Biochemist: What surface does this 64-residue minibinder cover on Methanocaldococcus ferredoxin?

Target: MSEDLPIIGKDALGRVIKDWSKKPWWGIDRKKIEWYPKINYDKCIGCGLCFITCANRVVFDWDKEKKKPVVARPYNCVVACTTCKKLCPVDALEFPDKEYMQKIIKENKLLAKAKEILKNHNLI

Starting binder: QYPVIPEDGDYLTLLRSKDKKDDSIYISPYEGKPEDTNYIVMNDDMVDILSPEEFEKFKKEKVQ

Here is the predicted structure of the unmutated complex.
Amino acid sequence: MSEDLPIIGKDALGRVIKDWSKKPWWGIDRKKIEWYPKINYDKCIGCGLCFITCANRVVFDWDKEKKKPVVARPYNCVVACTTCKKLCPVDALEFPDKEYMQKIIKENKLLAKAKEILKNHNLI
Amino acid sequence: QYPVIPEDGDYLTLLRSKDKKDDSIYISPYEGKPEDTNYIVMNDDMVDILSPEEFEKFKKEKVQ
């Protein structure tokens, strides 16, 4: 499935951009899960580490005029990933809190879906 | 019977509890996973998002 995602372009570093928003997360429409970085531009120093490190999902573009990253493809972000936040030297990247993800998991009955998958594999 | 990989590319794993009352299930997104991807752990009593460090502590305390 991930290998069949549409290619929507290449970025400024020559990295292939796929539309990861087309891939459900555990059967949940990716666009219903608001897990992606938000940039606090008052803190951002334009170091480019987040843009560079997000090489597979290519969540960020680079704004040449402002010399700062832009969250161009929020739904390409890996659900539960915070790597760009950890690398940011000024902690300018924000993600949803635990309570948000707990709500998403409960509302979409992910535990029940996971149990069904395990039953289908004879693990429970 | 270890990890199960459904089509979405994540790992789904059954964690058997030490007291055998409330096994847990965890999800770790594997696909190109950066080192700081959090784990999602769930059972009938809880849903939690754990850093890798918190997850190792959870396994030591709760899992066979």

Structural biologist: It covers a tryptophan-bearing loop, the hydrophobic faces of the C-terminal helices and the stretch around Ala80. All structures and binding changes here are computed predictions, not measurements. Mutations are always in the binder, and the partners I name belong to the target.

Biochemist: Would the binder hold more firmly with tyrosine 11 to serine, isoleucine 27 to tryptophan and valine 47 to histidine?

Structural biologist: Tyr11 has no regular partner, Ile27 touches Trp26 and Leu110, and Val47 meets Gln102, Ile105 and Lys106. The predicted hold is far weaker. No reliable pose emerges; perhaps the larger rings crowd the interface.

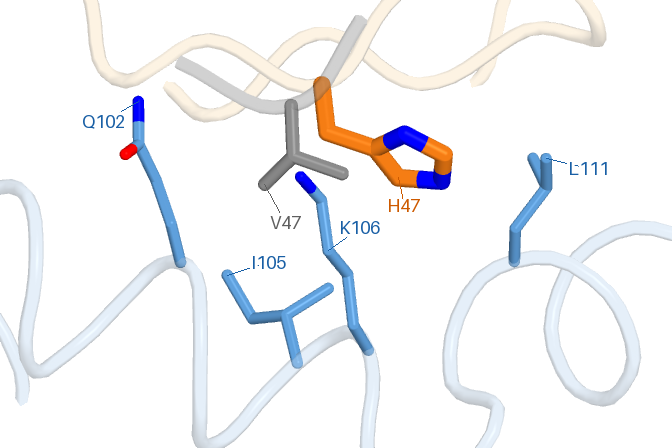
Valine 47 to histidine near Gln102, Ile105 and Lys106, with the old side chain gray, the new orange and target residues blue. In every panel, a dashed line is a polar contact in that particular model; the description keeps to bonds found in a majority of the models.

Biochemist: Are valine 4 to alanine, asparagine 43 to leucine and isoleucine 49 to valine beneficial?

Structural biologist: Val4 lacks stable contacts, Asn43 grazes Leu111, and Ile49 rests against Lys98 and Met101. The set is predicted to be very detrimental. The binder's placement becomes uncertain, though shortening Ile49 may cost packing.

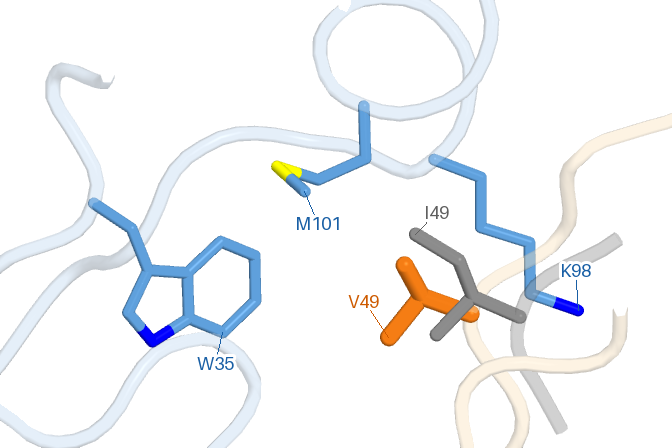
Isoleucine 49 to valine near target Trp35, Lys98 and Met101.

Biochemist: Do leucine 12 to aspartate, aspartate 36 to serine and isoleucine 49 to tryptophan weaken or strengthen binding?

Structural biologist: Leu12 touches Trp26, Ala114, Ile117 and Leu118; Asp36 meets Thr82, Thr83 and Lys86; Ile49 sits as before. Predicted binding is about steady, so the starting design remains the incumbent. Asp12 hydrogen-bonds to Trp25, Ser36 to Thr83, and Trp49 additionally reaches Trp35, Ala80 and Ile105. These gains may offset losing the leucine's packing and binder Asp10's tryptophan contacts.

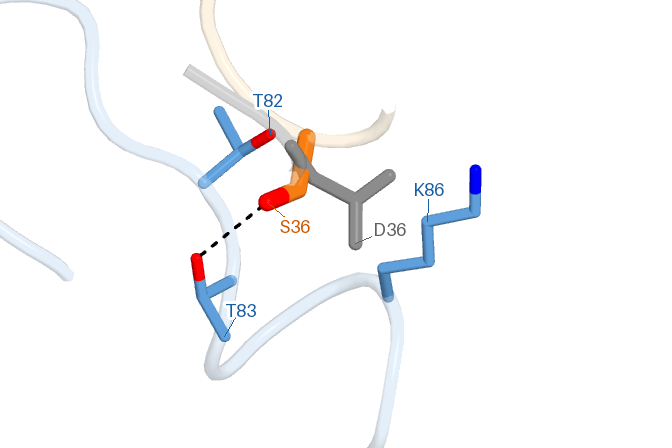
Aspartate 36 to serine near target Thr82, Thr83 and Lys86.

Biochemist: Do valine 4 to serine, leucine 12 to glutamate and methionine 42 to leucine leave affinity intact?

Structural biologist: Val4 is unengaged, Leu12 links Trp26 with the last helix, and Met42 touches Ile105, Leu110 and Leu111. Predicted affinity drops. Glu12 takes over binder Asp10's hydrogen bonds to Trp25 and Trp26 but leaves the helix, while Leu42 misses Ile105. Reduced hydrophobic packing is a plausible cause.

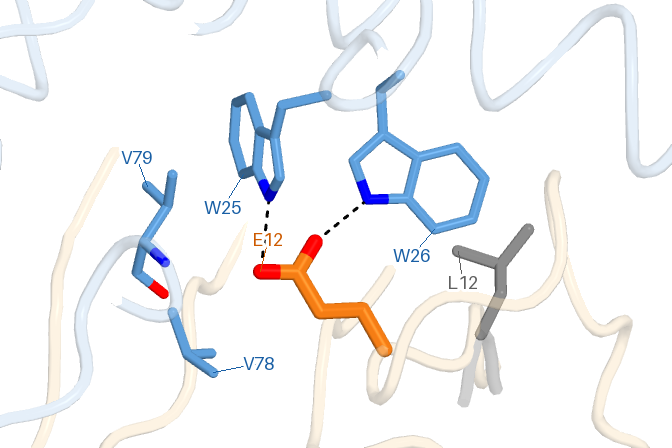
Leucine 12 to glutamate near target Trp25 and Trp26.

Biochemist: Is isoleucine 27 to valine, with methionine 42 to phenylalanine and asparagine 43 to serine, an improvement or a regression?

Structural biologist: Ile27 and Met42 share Leu110, and Asn43 brushes Leu111. It is a large predicted regression. With no dependable pose, I can only suspect a poorer fit around Leu110.

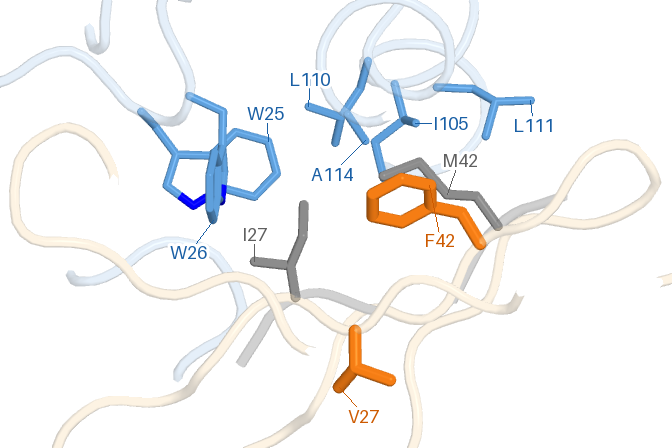
Methionine 42 to phenylalanine and isoleucine 27 to valine near target Trp26, Ile105 and Leu110.

Biochemist: Do tyrosine 2 to proline, proline 29 to leucine and threonine 37 to histidine compromise recognition?

Structural biologist: Tyr2 has no lasting contact, Pro29 touches Val78, and Thr37 grazes Ala80 and Cys81. Predicted recognition improves greatly, making this the incumbent. The binder shifts, with Leu29 against Trp25, Trp26 and Leu110, His37 against Val78, and Pro2 unengaged. Leucine plausibly buries that hydrophobic patch, although this round isolates no mutation.

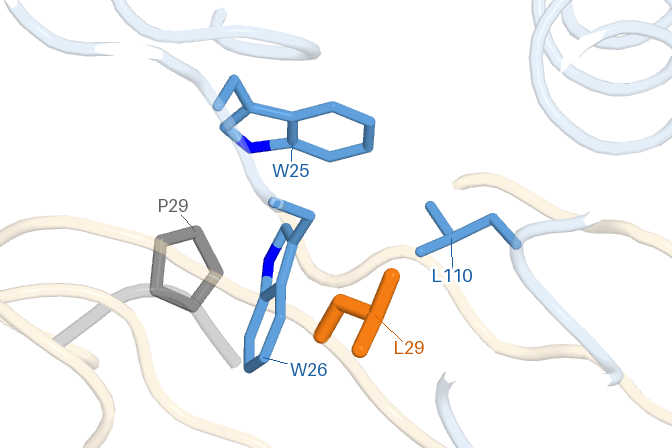
Proline 29 to leucine near target Trp25, Trp26 and Leu110.

Biochemist: Would that incumbent hold more firmly with arginine 16 to lysine, aspartate 36 to arginine and isoleucine 40 to tyrosine?

Structural biologist: Arg16 hydrogen-bonds to Leu123's backbone, Asp36's backbone to Thr83, and Ile40 touches Trp25, Ala80 and Met101. The modelled hold is much looser. Arg36 bonds to Thr53, but Lys16 disengages, Tyr40 misses Met101, and binder Asp10 loses its Lys23 salt bridge. These scattered losses probably add up.

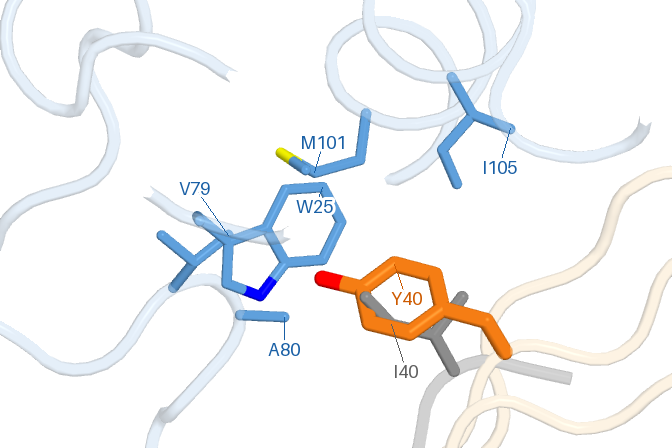
Isoleucine 40 to tyrosine near target Trp25, Ala80 and Met101.

Biochemist: Does engagement benefit from arginine 16 to glutamine, histidine 37 to tryptophan and isoleucine 49 to asparagine?

Structural biologist: Arg16 holds Leu123, His37 touches Val78, and Ile49 meets Trp35, Lys98 and Met101. Predicted engagement suffers badly. No trustworthy arrangement appears; polar asparagine may be ill suited to Ile49's greasy surroundings.

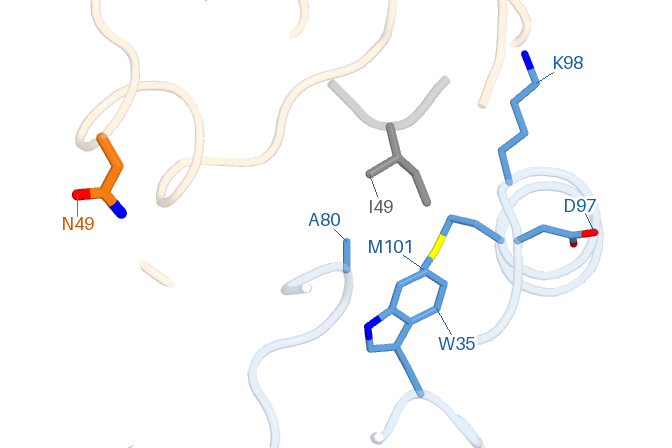
Isoleucine 49 to asparagine near target Trp35, Lys98 and Met101.

Biochemist: Is binding weaker or stronger with tyrosine 11 to tryptophan, isoleucine 25 to methionine and leucine 29 to aspartate?

Structural biologist: Tyr11 skims Trp26, Ile25 skims Ile124, and Leu29 covers Trp25, Trp26 and Leu110. Computed binding is far weaker. The pose is unresolved, but burying a charge in Leu29's place would probably be costly.

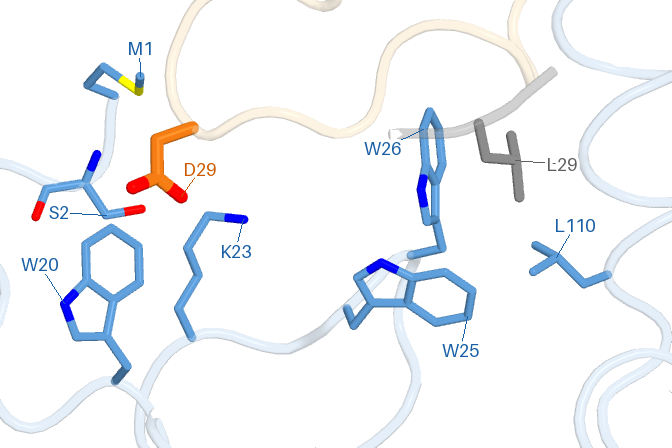
Leucine 29 to aspartate near target Trp25, Trp26 and Leu110.

Biochemist: Is affinity unchanged by aspartate 10 to glutamate, lysine 33 to glycine and glutamate 35 to proline?

Structural biologist: Asp10 pairs with Lys23 and touches Trp26; the others lack steady partners. Predicted affinity increases, and all three mutations enter the incumbent. Glu10 bridges to both Lys23 and Arg30, lies against Trp25 and Trp26, and hydrogen-bonds to Trp26. Gly33 stays free and Pro35 grazes Thr83. Glutamate's extra reach likely helps, though the altered loop could contribute.

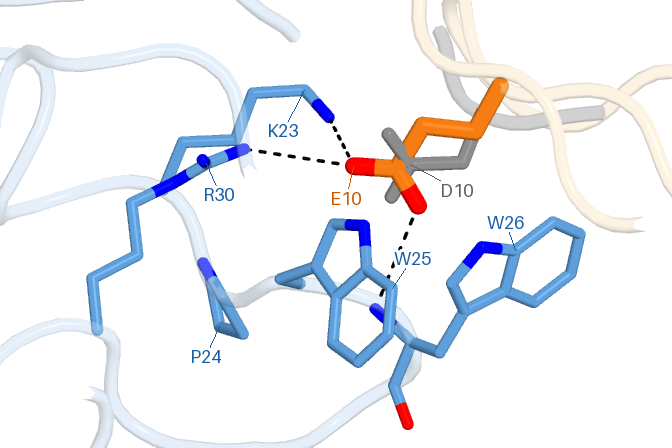
Aspartate 10 to glutamate near target Lys23, Trp26 and Arg30.

Biochemist: Are leucine 14 to alanine, leucine 29 to isoleucine and methionine 42 to leucine a step forward or back?

Structural biologist: Leu14 touches Leu118, Leu123 and Ile124; Leu29 covers the tryptophan pair and Leu110; Met42 spans Ile105, Leu110 and Leu111. The prediction is a long step back. Ala14 keeps only Leu118, Ile29 only Trp26, and Leu42 loses Leu110. Side-chain shape seems to matter alongside hydrophobicity.

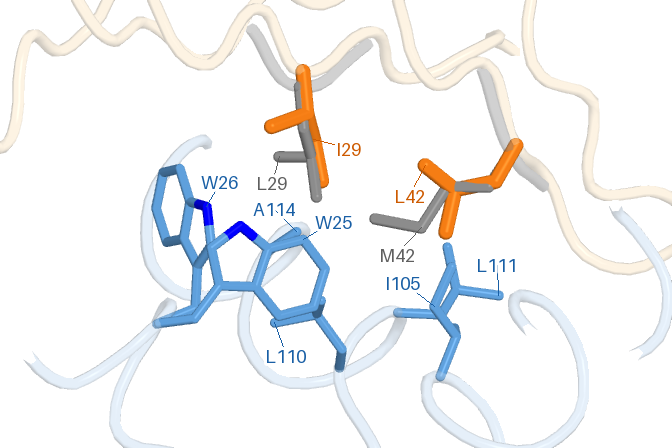
Methionine 42 to leucine and leucine 29 to isoleucine near target Trp25, Trp26 and Leu110.

Biochemist: Is recognition compromised by glutamate 31 to valine, histidine 37 to phenylalanine and serine 51 to glutamine?

Structural biologist: Glu31 pairs with Arg30 and Arg57, His37 lies on Val78, Ala80 and Cys81, and both hydrogen-bond to Val79's backbone. Ser51 brushes Lys86. Predicted recognition is severely compromised. Val31 touches Ala80, Phe37 disengages and Gln51 grazes Thr82. Valine and phenylalanine cannot make those polar links, which likely explains it.

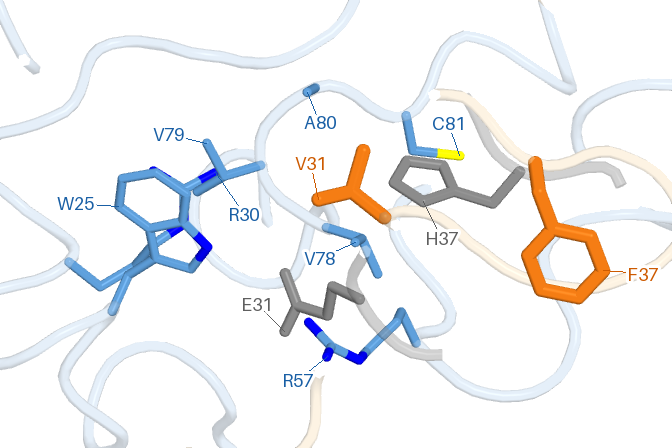
Glutamate 31 to valine and histidine 37 to phenylalanine near target Arg30, Arg57 and Val79.

Biochemist: Would leucine 14 to isoleucine, arginine 16 to leucine and asparagine 43 to aspartate give a firmer grip?

Structural biologist: Leu14 and Arg16 hold the target's C-terminal end, while Asn43 skims Leu111. The expected grip is much weaker. In a shifted pose, Ile14 meets Trp26 and Leu118, Leu16 meets Leu118, Leu123 and Ile124, and Asp43 still skims Leu111. Losing arginine's hydrogen bond and binder Ile5's packing against Ile117 and Leu118 may outweigh the gains.

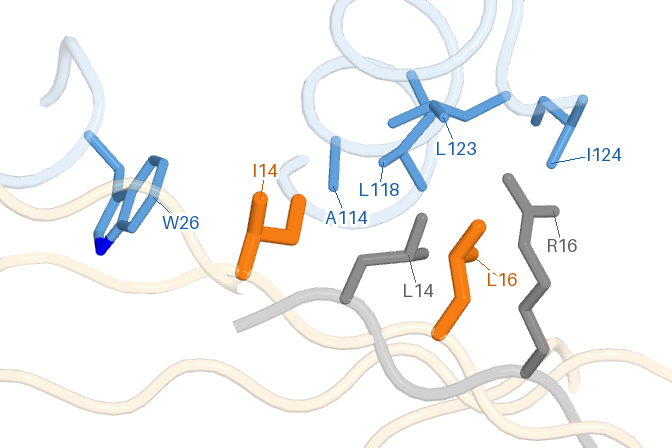
Leucine 14 to isoleucine and arginine 16 to leucine near target Leu118, Leu123 and Ile124.

Biochemist: Can leucine 14 to valine, asparagine 38 to glutamate and glutamate 56 to lysine be considered beneficial?

Structural biologist: Leu14 covers Leu118, Leu123 and Ile124; Asn38 hydrogen-bonds to Ala80's backbone, Thr82 and Lys86; Glu56 is unengaged. They are strongly detrimental in the prediction. No convincing pose results, but valine may fall short, and glutamate cannot donate hydrogen bonds as asparagine does.

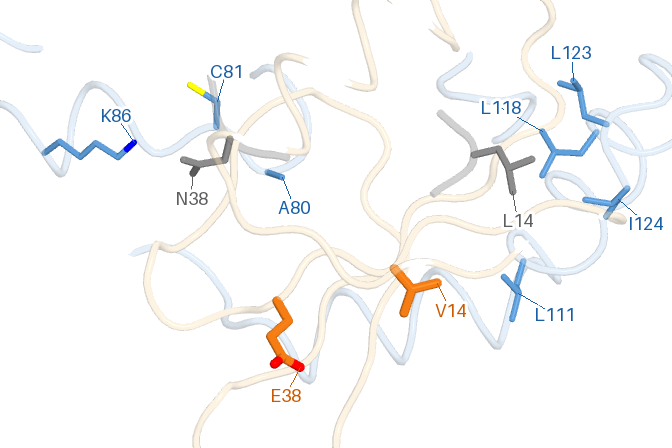
Asparagine 38 to glutamate and leucine 14 to valine near target Ala80, Lys86 and Leu118.

Biochemist: Do isoleucine 5 to tryptophan, leucine 12 to alanine and leucine 29 to valine strengthen or weaken binding?

Structural biologist: Ile5 touches Ile117, Leu118, His121 and Leu123, and both leucines connect Trp26 with the last helix. Modelled binding weakens sharply. The binder moves, leaving Trp5 on His121, Ala12 on Trp26, and Val29 on Ala80 and Cys81. Their lost helix packing is a likely cause.

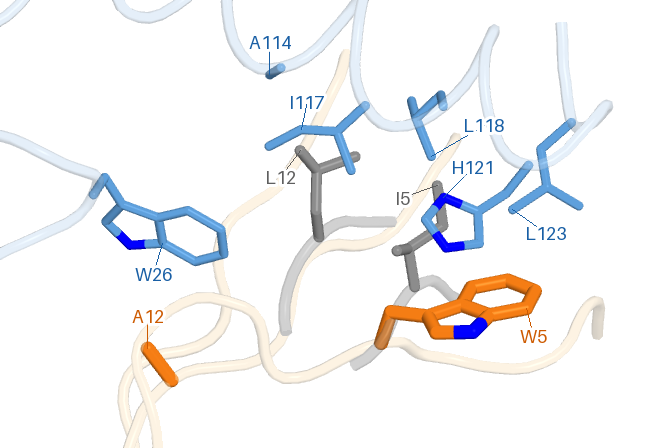
Isoleucine 5 to tryptophan and leucine 12 to alanine near target Trp26, Ile117 and His121.

Biochemist: Does affinity stay intact with glutamate 7 to lysine, glutamate 10 to glycine and leucine 29 to alanine?

Structural biologist: All three original residues touch Trp26, and Glu10 also pairs with Lys23 and Arg30. Predicted affinity falls. Lys7 grazes Met1, while Gly10 and Ala29 lose their partners, presumably for lack of reach. The contacts don't clearly explain why the drop is milder than in other rounds replacing Leu29.

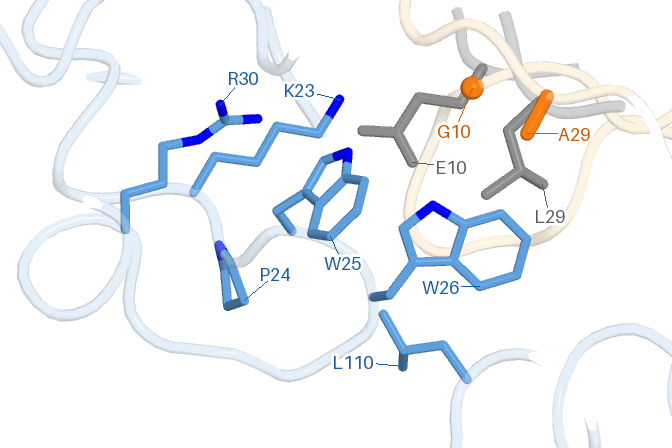
Glutamate 10 to glycine and leucine 29 to alanine near target Lys23, Trp26 and Arg30.

Biochemist: Which design is best overall?

Structural biologist: The one combining tyrosine 2 to proline, proline 29 to leucine and threonine 37 to histidine with aspartate 10 to glutamate, lysine 33 to glycine and glutamate 35 to proline. Its predicted binding is far better than the start's, with a confidently modelled interface.

Its sequence is: QPPVIPEDGEYLTLLRSKDKKDDSIYISLYEGGPPDHNYIVMNDDMVDILSPEEFEKFKKEKVQ

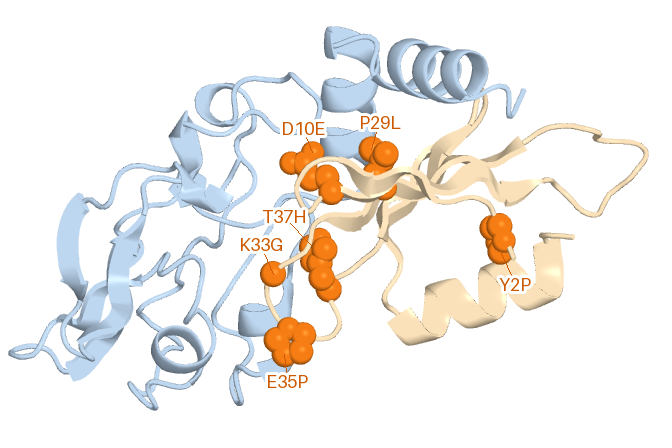
The final complex, with the target pale blue, the binder pale orange and side chains differing from the start as orange spheres.

Biochemist: So what does this target want from a binder?

Structural biologist: Mutations come in groups here, so individual preferences are inferences. The predictions favor a hydrophobic centre: Leu29 on target Trp25, Trp26 and Leu110, with Ile5, Leu12, Leu14, Ile27, Ile40 and Met42 along the C-terminal helices. Binder position 49 seems to need a sizeable hydrophobe, isoleucine or possibly tryptophan.

Around that centre, they favor glutamates at binder positions 10 and 31 facing target Lys23, Arg30 and Arg57, and hydrogen bonds from Arg16, His37 and Asn38 to the target's backbone. They generally disfavor shrinking or rebranching the central leucines, putting bulky rings at positions 5, 27, 40 or 42, and replacing polar anchors with hydrophobes. Charge in the centre also looks risky, although aspartate at position 12 is tolerated in one combination.